The target was an amino acid-binding protein from the Terrabacteria group. Its site combined an exposed strand edge, the neighboring helix and loops bearing aromatic side chains.

Target sequence: MQSLKLSVLPEKYAVWRLSPEEPVPGPVLQGAGFLSITKTNKELSIVCREELVPEHSVTESGWRILKVAGPLDFSLTGILAGLGQPLARQGISIFALSTYNTDYLLVKEEKLDATIAVLKGEGHQFL

Starting minibinder, 74 residues: SNLKIDPELSIKGDPRDPEVAELERIFRESEAAVAAGASDDRLFELFDQLMAQNRKVLRLGRAKHSTVAIRIDN

Folding the sequences together gives this model.
Amino acid sequence: MQSLKLSVLPEKYAVWRLSPEEPVPGPVLQGAGFLSITKTNKELSIVCREELVPEHSVTESGWRILKVAGPLDFSLTGILAGLGQPLARQGISIFALSTYNTDYLLVKEEKLDATIAVLKGEGHQFL
Amino acid sequence: SNLKIDPELSIKGDPRDPEVAELERIFRESEAAVAAGASDDRLFELFDQLMAQNRKVLRLGRAKHSTVAIRIDN
Repeated sequence: MQSLKLSVLPEKYAVWRLSPEEPVPGPVLQGAGFLSITKTNKELSIVCREELVPEHSVTESGWRILKVAGPLDFSLTGILAGLGQPLARQGISIFALSTYNTDYLLVKEEKLDATIAVLKGEGHQFL
Repeated sequence: SNLKIDPELSIKGDPRDPEVAELERIFRESEAAVAAGASDDRLFELFDQLMAQNRKVLRLGRAKHSTVAIRIDN
């Protein structure tokens, strides 16, 4: 597994959902920070800064985001096995996302220090 | 695998496009492997392929949008 360079995004994030027919709120679309939207037949799932989530939303807050330094060559593989599998072995739940440029991993805030330690132990760097 | 694993794919692309078709094939194989209780090594191999193919679909402009998200809980 090639050594990767990672950074931790400074904000806290939430994973939350709407029904698939609901529009994404304008403040979420226009808010700063990372935004990910996944639409399936059953849900509209959103990752955004936790303060942008409307009240009474079905939400999981307290996530932190690790960004893999990119852009990645689209032929590059082994990123999730190299990052995610060691974390899973240590009992750390993860949420992985793929974008045009790179991959992101979400971990709970209380697991962030352990995550950094595990990934440094695998030879990865934090910027 | 003792992990609770949920891969998801959201894509707006032509299913006849070879790269879109390959992404959807890997996704179905990933879902089947999760349902079958495949080993962690096999699951992470499939997830790496899934994320790499998603990036390829996006970089080559083969879909209006495509998102792969993989949740792994202990």

The binder's second strand paired with target I94, A96 and S98, while its second helix ran from target Q85 past L80 to F74 and Y100. All structures and binding effects here were computed, and none is an experimental finding. Each candidate was made from the best design so far, the template.

The binder was first altered by E8→M + R55→K, and its predicted grip tightened. On the first strand, E8 had sat near like-charged target E43, whereas M8 lay against target F95. On the helix, K55 kept the salt bridge to target D103 and traded a hydrogen bond to target L76 for one to S98. Relief of repulsion plausibly helped, though neither swap was isolated. Both entered the template.

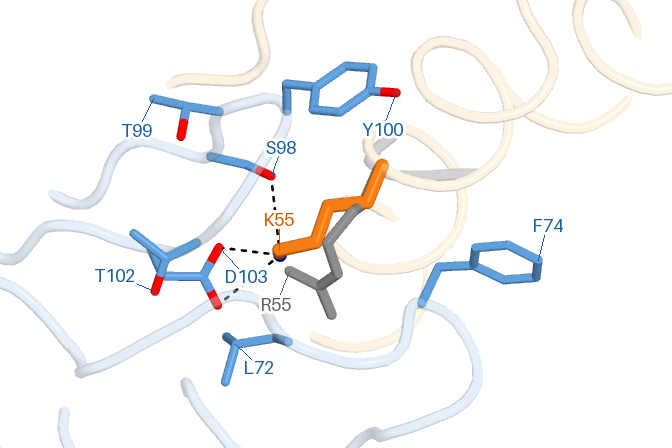
R55→K, with the old side chain gray, the new one orange and target residues, including S98 and D103, blue. Each close-up shows one of several predicted models, with close polar atoms joined by dashes; some don't hold up in repeat predictions, and the text doesn't count them.

Our calculations indicated that F44→Y + D73→T strongly disfavored complex formation. Y44 covered the same stretch of target helix, L80 to Q85, and binder position 73 still only grazed target S93. Binder L3 left target A88, but these contacts hardly explained so large a loss.

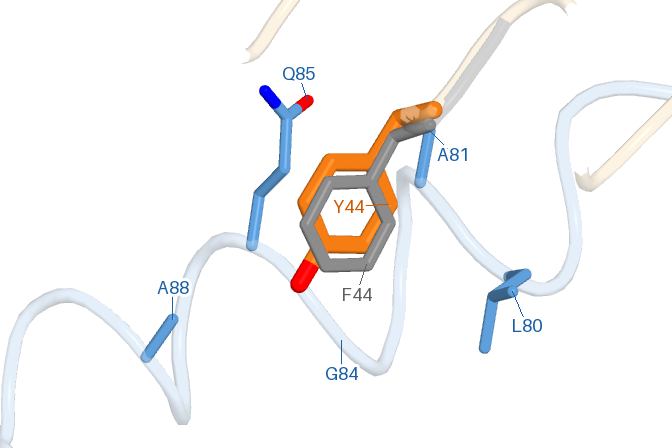
F44→Y beside target L80, A81, G84 and Q85.

If I had to sum up the prediction for L58→V + D73→Q in a word, it'd be worse. V58 still met target Y100, and Q73 stayed peripheral. However, binder M51 lost its backbone bond to target S98 and its contact with L97. Valine, a poorer helix former, may have disturbed that segment.

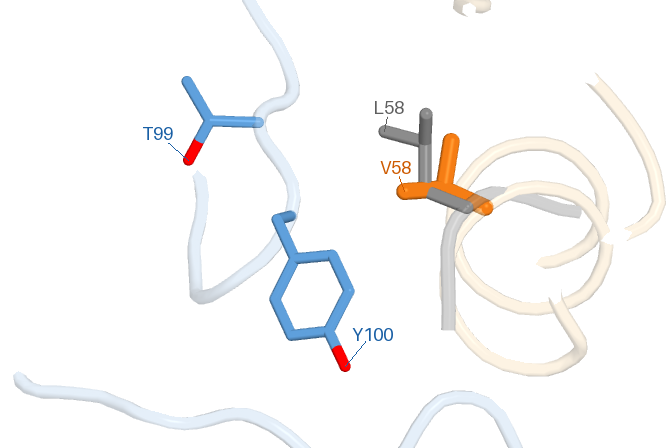
L58→V beside target T99 and Y100.

With M8→Q + L9→Y, the modelled grip loosened. Q8 gave up packing against target F95 for a hydrogen bond to E43, while Y9, like the leucine, merely brushed target K39 and T40. The polar bond may have been poor compensation for nonpolar contact.

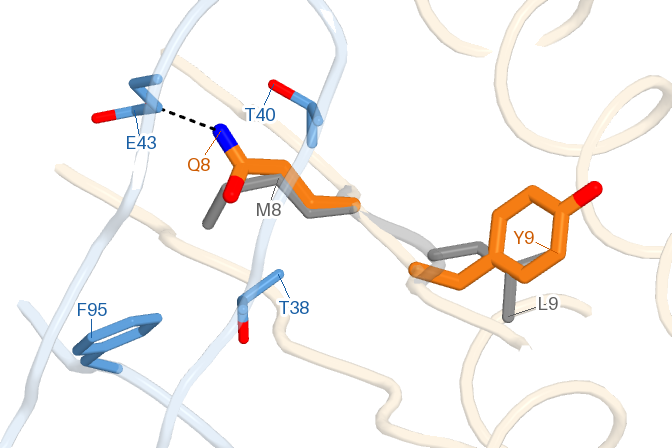
M8→Q + L9→Y near target T40, E43 and F95.

By our calculations, D40→F + R59→W weighed heavily against binding. No reliable pose emerged, so the new contacts were unknown. Binder D40 had hardly reached target Q85, but R59 had bonded to the backbone of target L72, Y100 and N101, a network that a rigid indole probably could not reproduce.

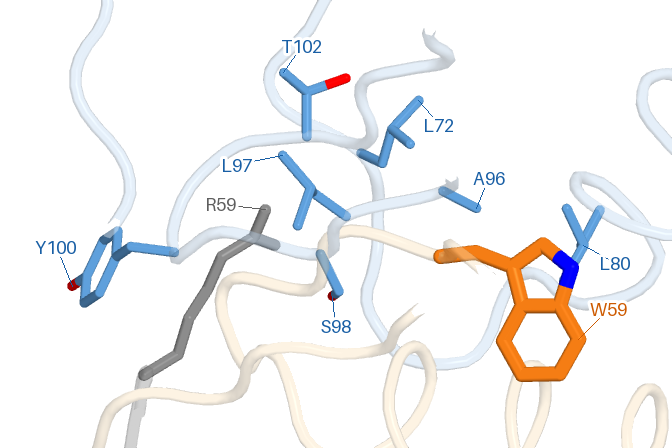
R59→W, with the variant laid onto the template's pose, and target L72, S98 and Y100.

In a word, the prediction for I5→V + R59→Q was better. Q59 still rested against target F74 and Y100, and its amide bonded to the backbone of both and of target L72. Binder L60 also reached target F74, while position 5 made no persistent contact before or after. Glutamine seemed to suit these loops, though V5 could have contributed indirectly. Both swaps were carried forward.

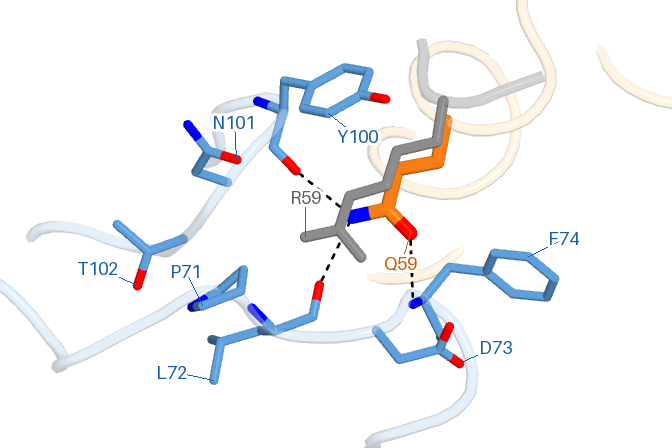
R59→Q among target L72, F74 and Y100.

The binder was next altered by T67→Y + I72→V, which weakened its predicted hold. V72 preserved the pairing and packing with target I94. Y67 largely lost threonine's contact with target T38, and binder S10 stopped packing against target K39, so the ring may have fitted poorly beside that strand.

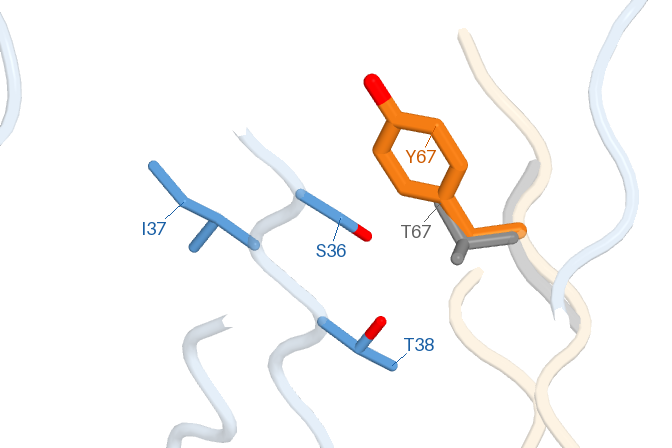
T67→Y beside target S36, I37 and T38.

Our calculations put L3→Y + D41→Q + A52→V + I72→E far behind the template, with no dependable pose. Previously, binder L3 had touched target A88, D41 had bonded to target Q85, and A52 had skimmed target F74 and T77. Placing a charge where I72 had packed against target I94 was one plausible cause among several.

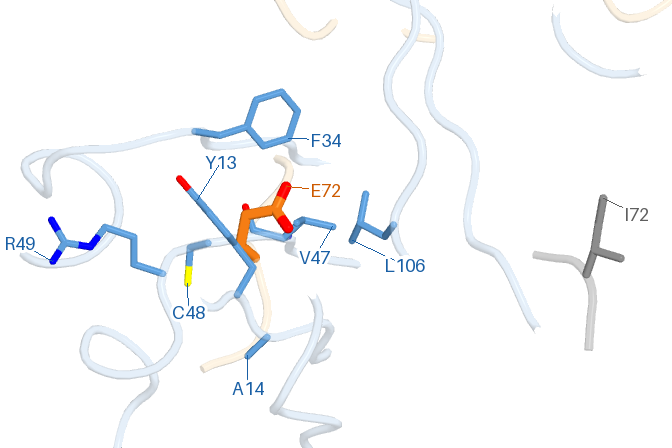
I72→E, with the variant superimposed on the template's pose, and target Y13, F34 and V47.

My summary of the prediction for F44→Y + D48→F would be much worse. Binder D48 had hydrogen-bonded to the backbone of target I79, L80 and A81, where a helix begins and exposed amides welcome a carboxylate. F48 packed nearby but could not supply that cap. Y44 retained only target Q85, and binder F47 lost target L80.

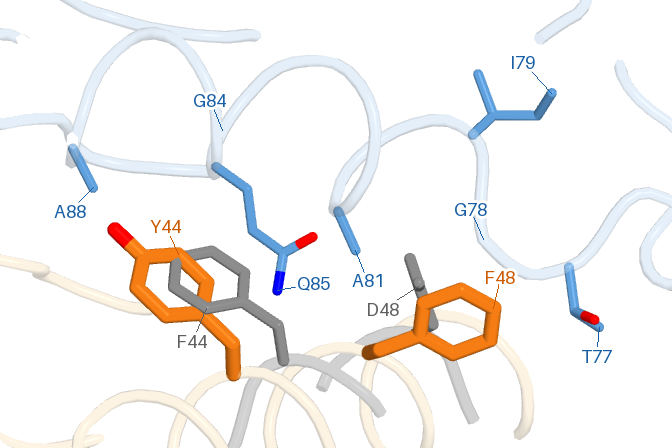
F44→Y + D48→F against target G78, I79, A81 and Q85.

After M8→Y + D40→E + K56→E + Q59→M, the computed grip was far looser. Y8 shifted from target F95 to T40, and M59 lost glutamine's bonds to the target loops. E56 still touched target F74. E40 gained a salt bridge to target R89 and a bond to Q85, apparently too little to offset the losses.

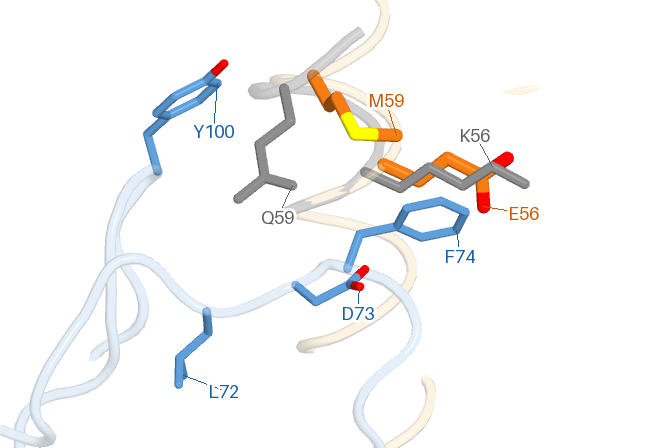
K56→E + Q59→M near target L72, F74 and Y100.

The calculations indicated that S10→D + D48→F greatly disfavored the complex. D10 kept serine's bond to the backbone of target K39. F48 lay against target L80 and A81 but again forfeited the helix cap, making that the likeliest shared problem in both F48 candidates.

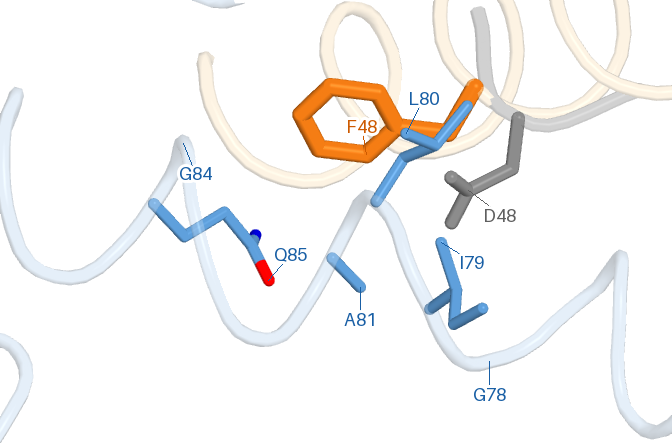
D48→F beside target G78, I79, L80 and A81.

For D6→K + F47→L + K64→E + A69→G, the one-word prediction was better. K6 turned a like-charge encounter with target E43 into a salt bridge. L47 kept contact with target L80, G69 surrendered most of alanine's packing on target F95, and position 64 stayed off the interface. Binder D73 gained a bond to target S93. The new salt bridge was an appealing but unproven explanation, and all four swaps joined the template.

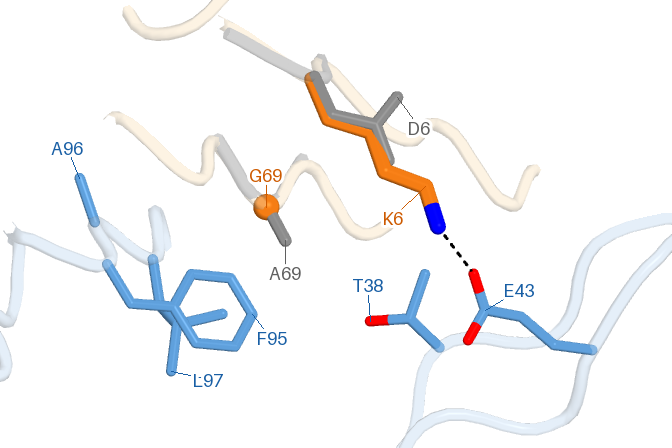
D6→K + A69→G with target E43, F95, A96 and L97.

Altering the binder by K55→R + I72→V left its predicted grip about as it was. R55 kept the salt bridge to target D103, and V72 stayed paired with target I94. In hindsight, this hinted that M8 drove the earlier gain alongside K55, and Y67 the loss alongside V72, although the templates differed.

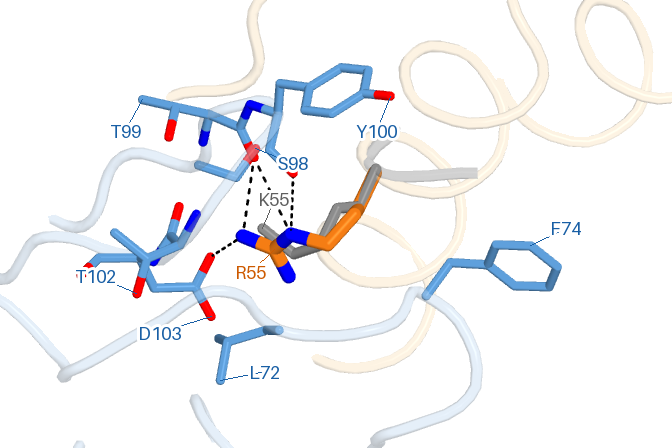
K55→R among target F74, T102 and D103.

Our calculations found F44→W + D73→Q roughly neutral toward complex formation. W44 covered the same target helix residues as phenylalanine, while Q73 lost the bond to target S93. Since an indole was accommodated, bulk alone seemed unlikely to explain the tyrosine candidates' results at position 44.

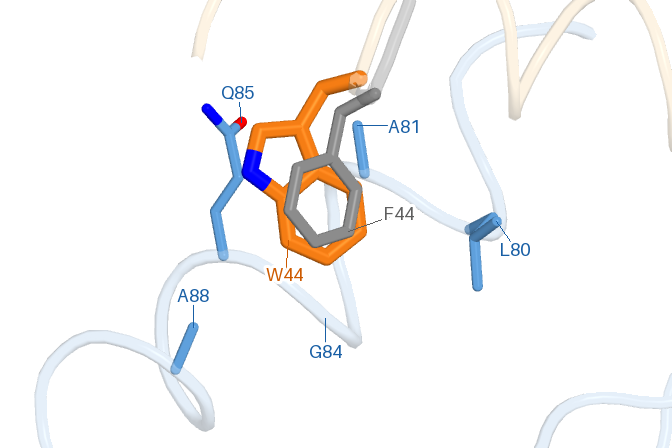
F44→W over target L80, A81, G84 and Q85.

Given one word for L3→E + F44→H as modelled, I'd choose worse. E3 lost leucine's contact with target A88, and H44 let go of target L80 while keeping A81, G84 and Q85. Both swaps put polarity against a largely nonpolar helix face, which probably accounted for the decline.

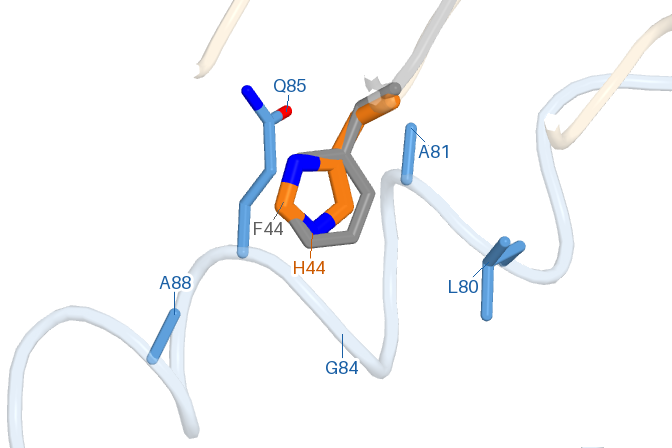
F44→H near target L80, G84 and A88.

With K55→E + K56→R, the predicted hold slackened sharply. R56 leaned on target F74 as lysine had. E55 still bonded to target S98, but lost the packing against target L72 and F74 and now confronted D103 with a like charge. I suspected that reversal most.

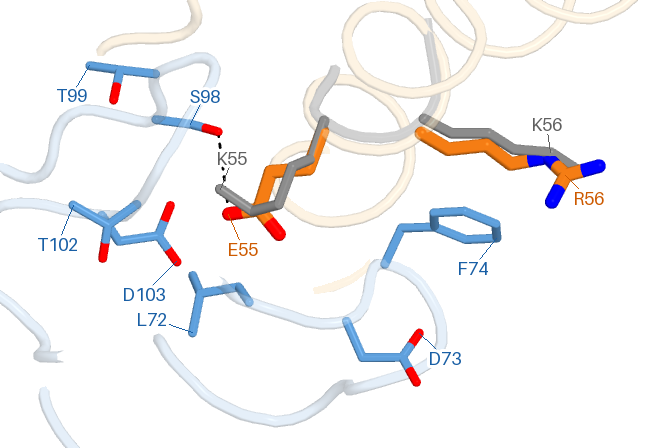
K55→E + K56→R near target F74, S98 and D103.

The calculations showed M51→K + N74→V strongly disfavoring association. K51 gained a salt bridge to target D103 but lost methionine's contacts with target L80 and A96 and the backbone bond to S98. V74 kept its backbone bond to target S93 but lost the bond to G91. Burying a charge mid-interface probably cost more than the bridge repaid.

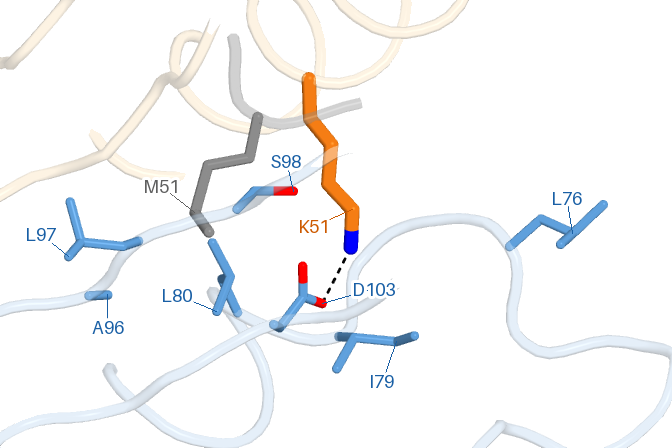
M51→K among target L80, A96, S98 and D103.

Put briefly, D40→F + L47→V + L60→Y + I72→L was predicted to be far worse. F40 remained marginal, V47 and Y60 still met target L80 and F74 respectively, and L72 traded side-chain contact with target I94 for A88. Binder D48 also lost its bond to target I79. These modest shifts identified no single cause.

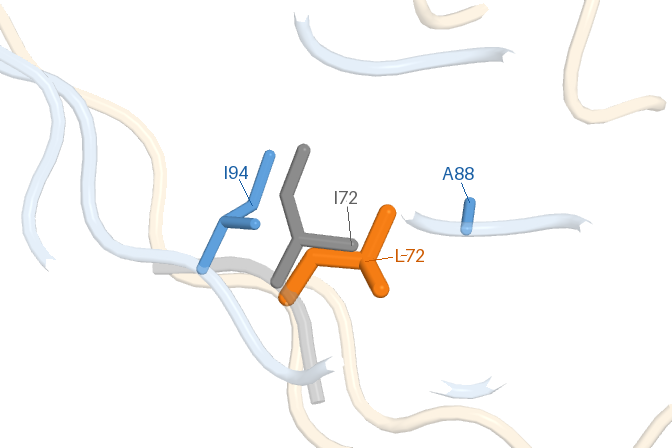
I72→L with target A88 and I94.

The best design therefore carried I5→V + D6→K + E8→M + F47→L + R55→K + R59→Q + K64→E + A69→G. It was predicted to bind far better than the start, with a confidently modelled interface.

Final sequence: SNLKVKPMLSIKGDPRDPEVAELERIFRESEAAVAAGASDDRLFELLDQLMAQNKKVLQLGRAEHSTVGIRIDN

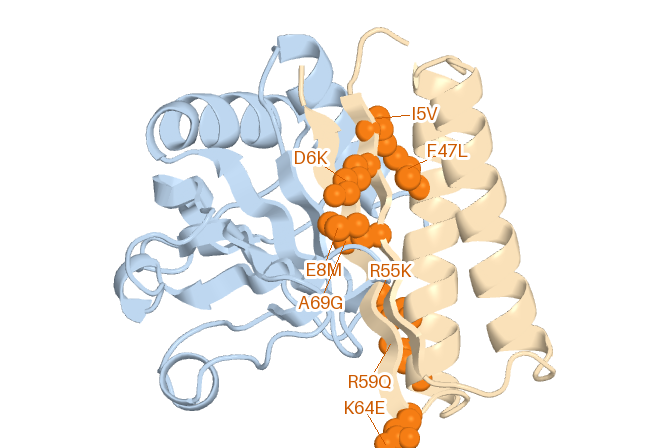
The final complex, with the target pale blue, the binder pale orange and side chains changed from the start as orange spheres.

Overall, the predictions favored a binder that extended the target's sheet through binder V68, I70 and I72 and laid a helix alongside. That helix did best with phenylalanine or tryptophan at 44, leucine at 47 and methionine at 51 around target L80, and aspartate at 48 capping the target helix. Farther along, they favored lysine or arginine at 55 facing target D103, and a hydrogen-bond donor such as glutamine at 59 for the loop backbones. On the first strand, they preferred a positive residue at 6 near target E43 and methionine at 8 against target F95.

Because swaps always came in groups, these preferences remained inferences. The changes the predictions argued against were acids facing target E43 or D103, charges at binder positions 51 and 72, tyrosine or histidine at 44, and nonpolar replacements for the side chains at 48 and 59 that bonded to the target's backbone.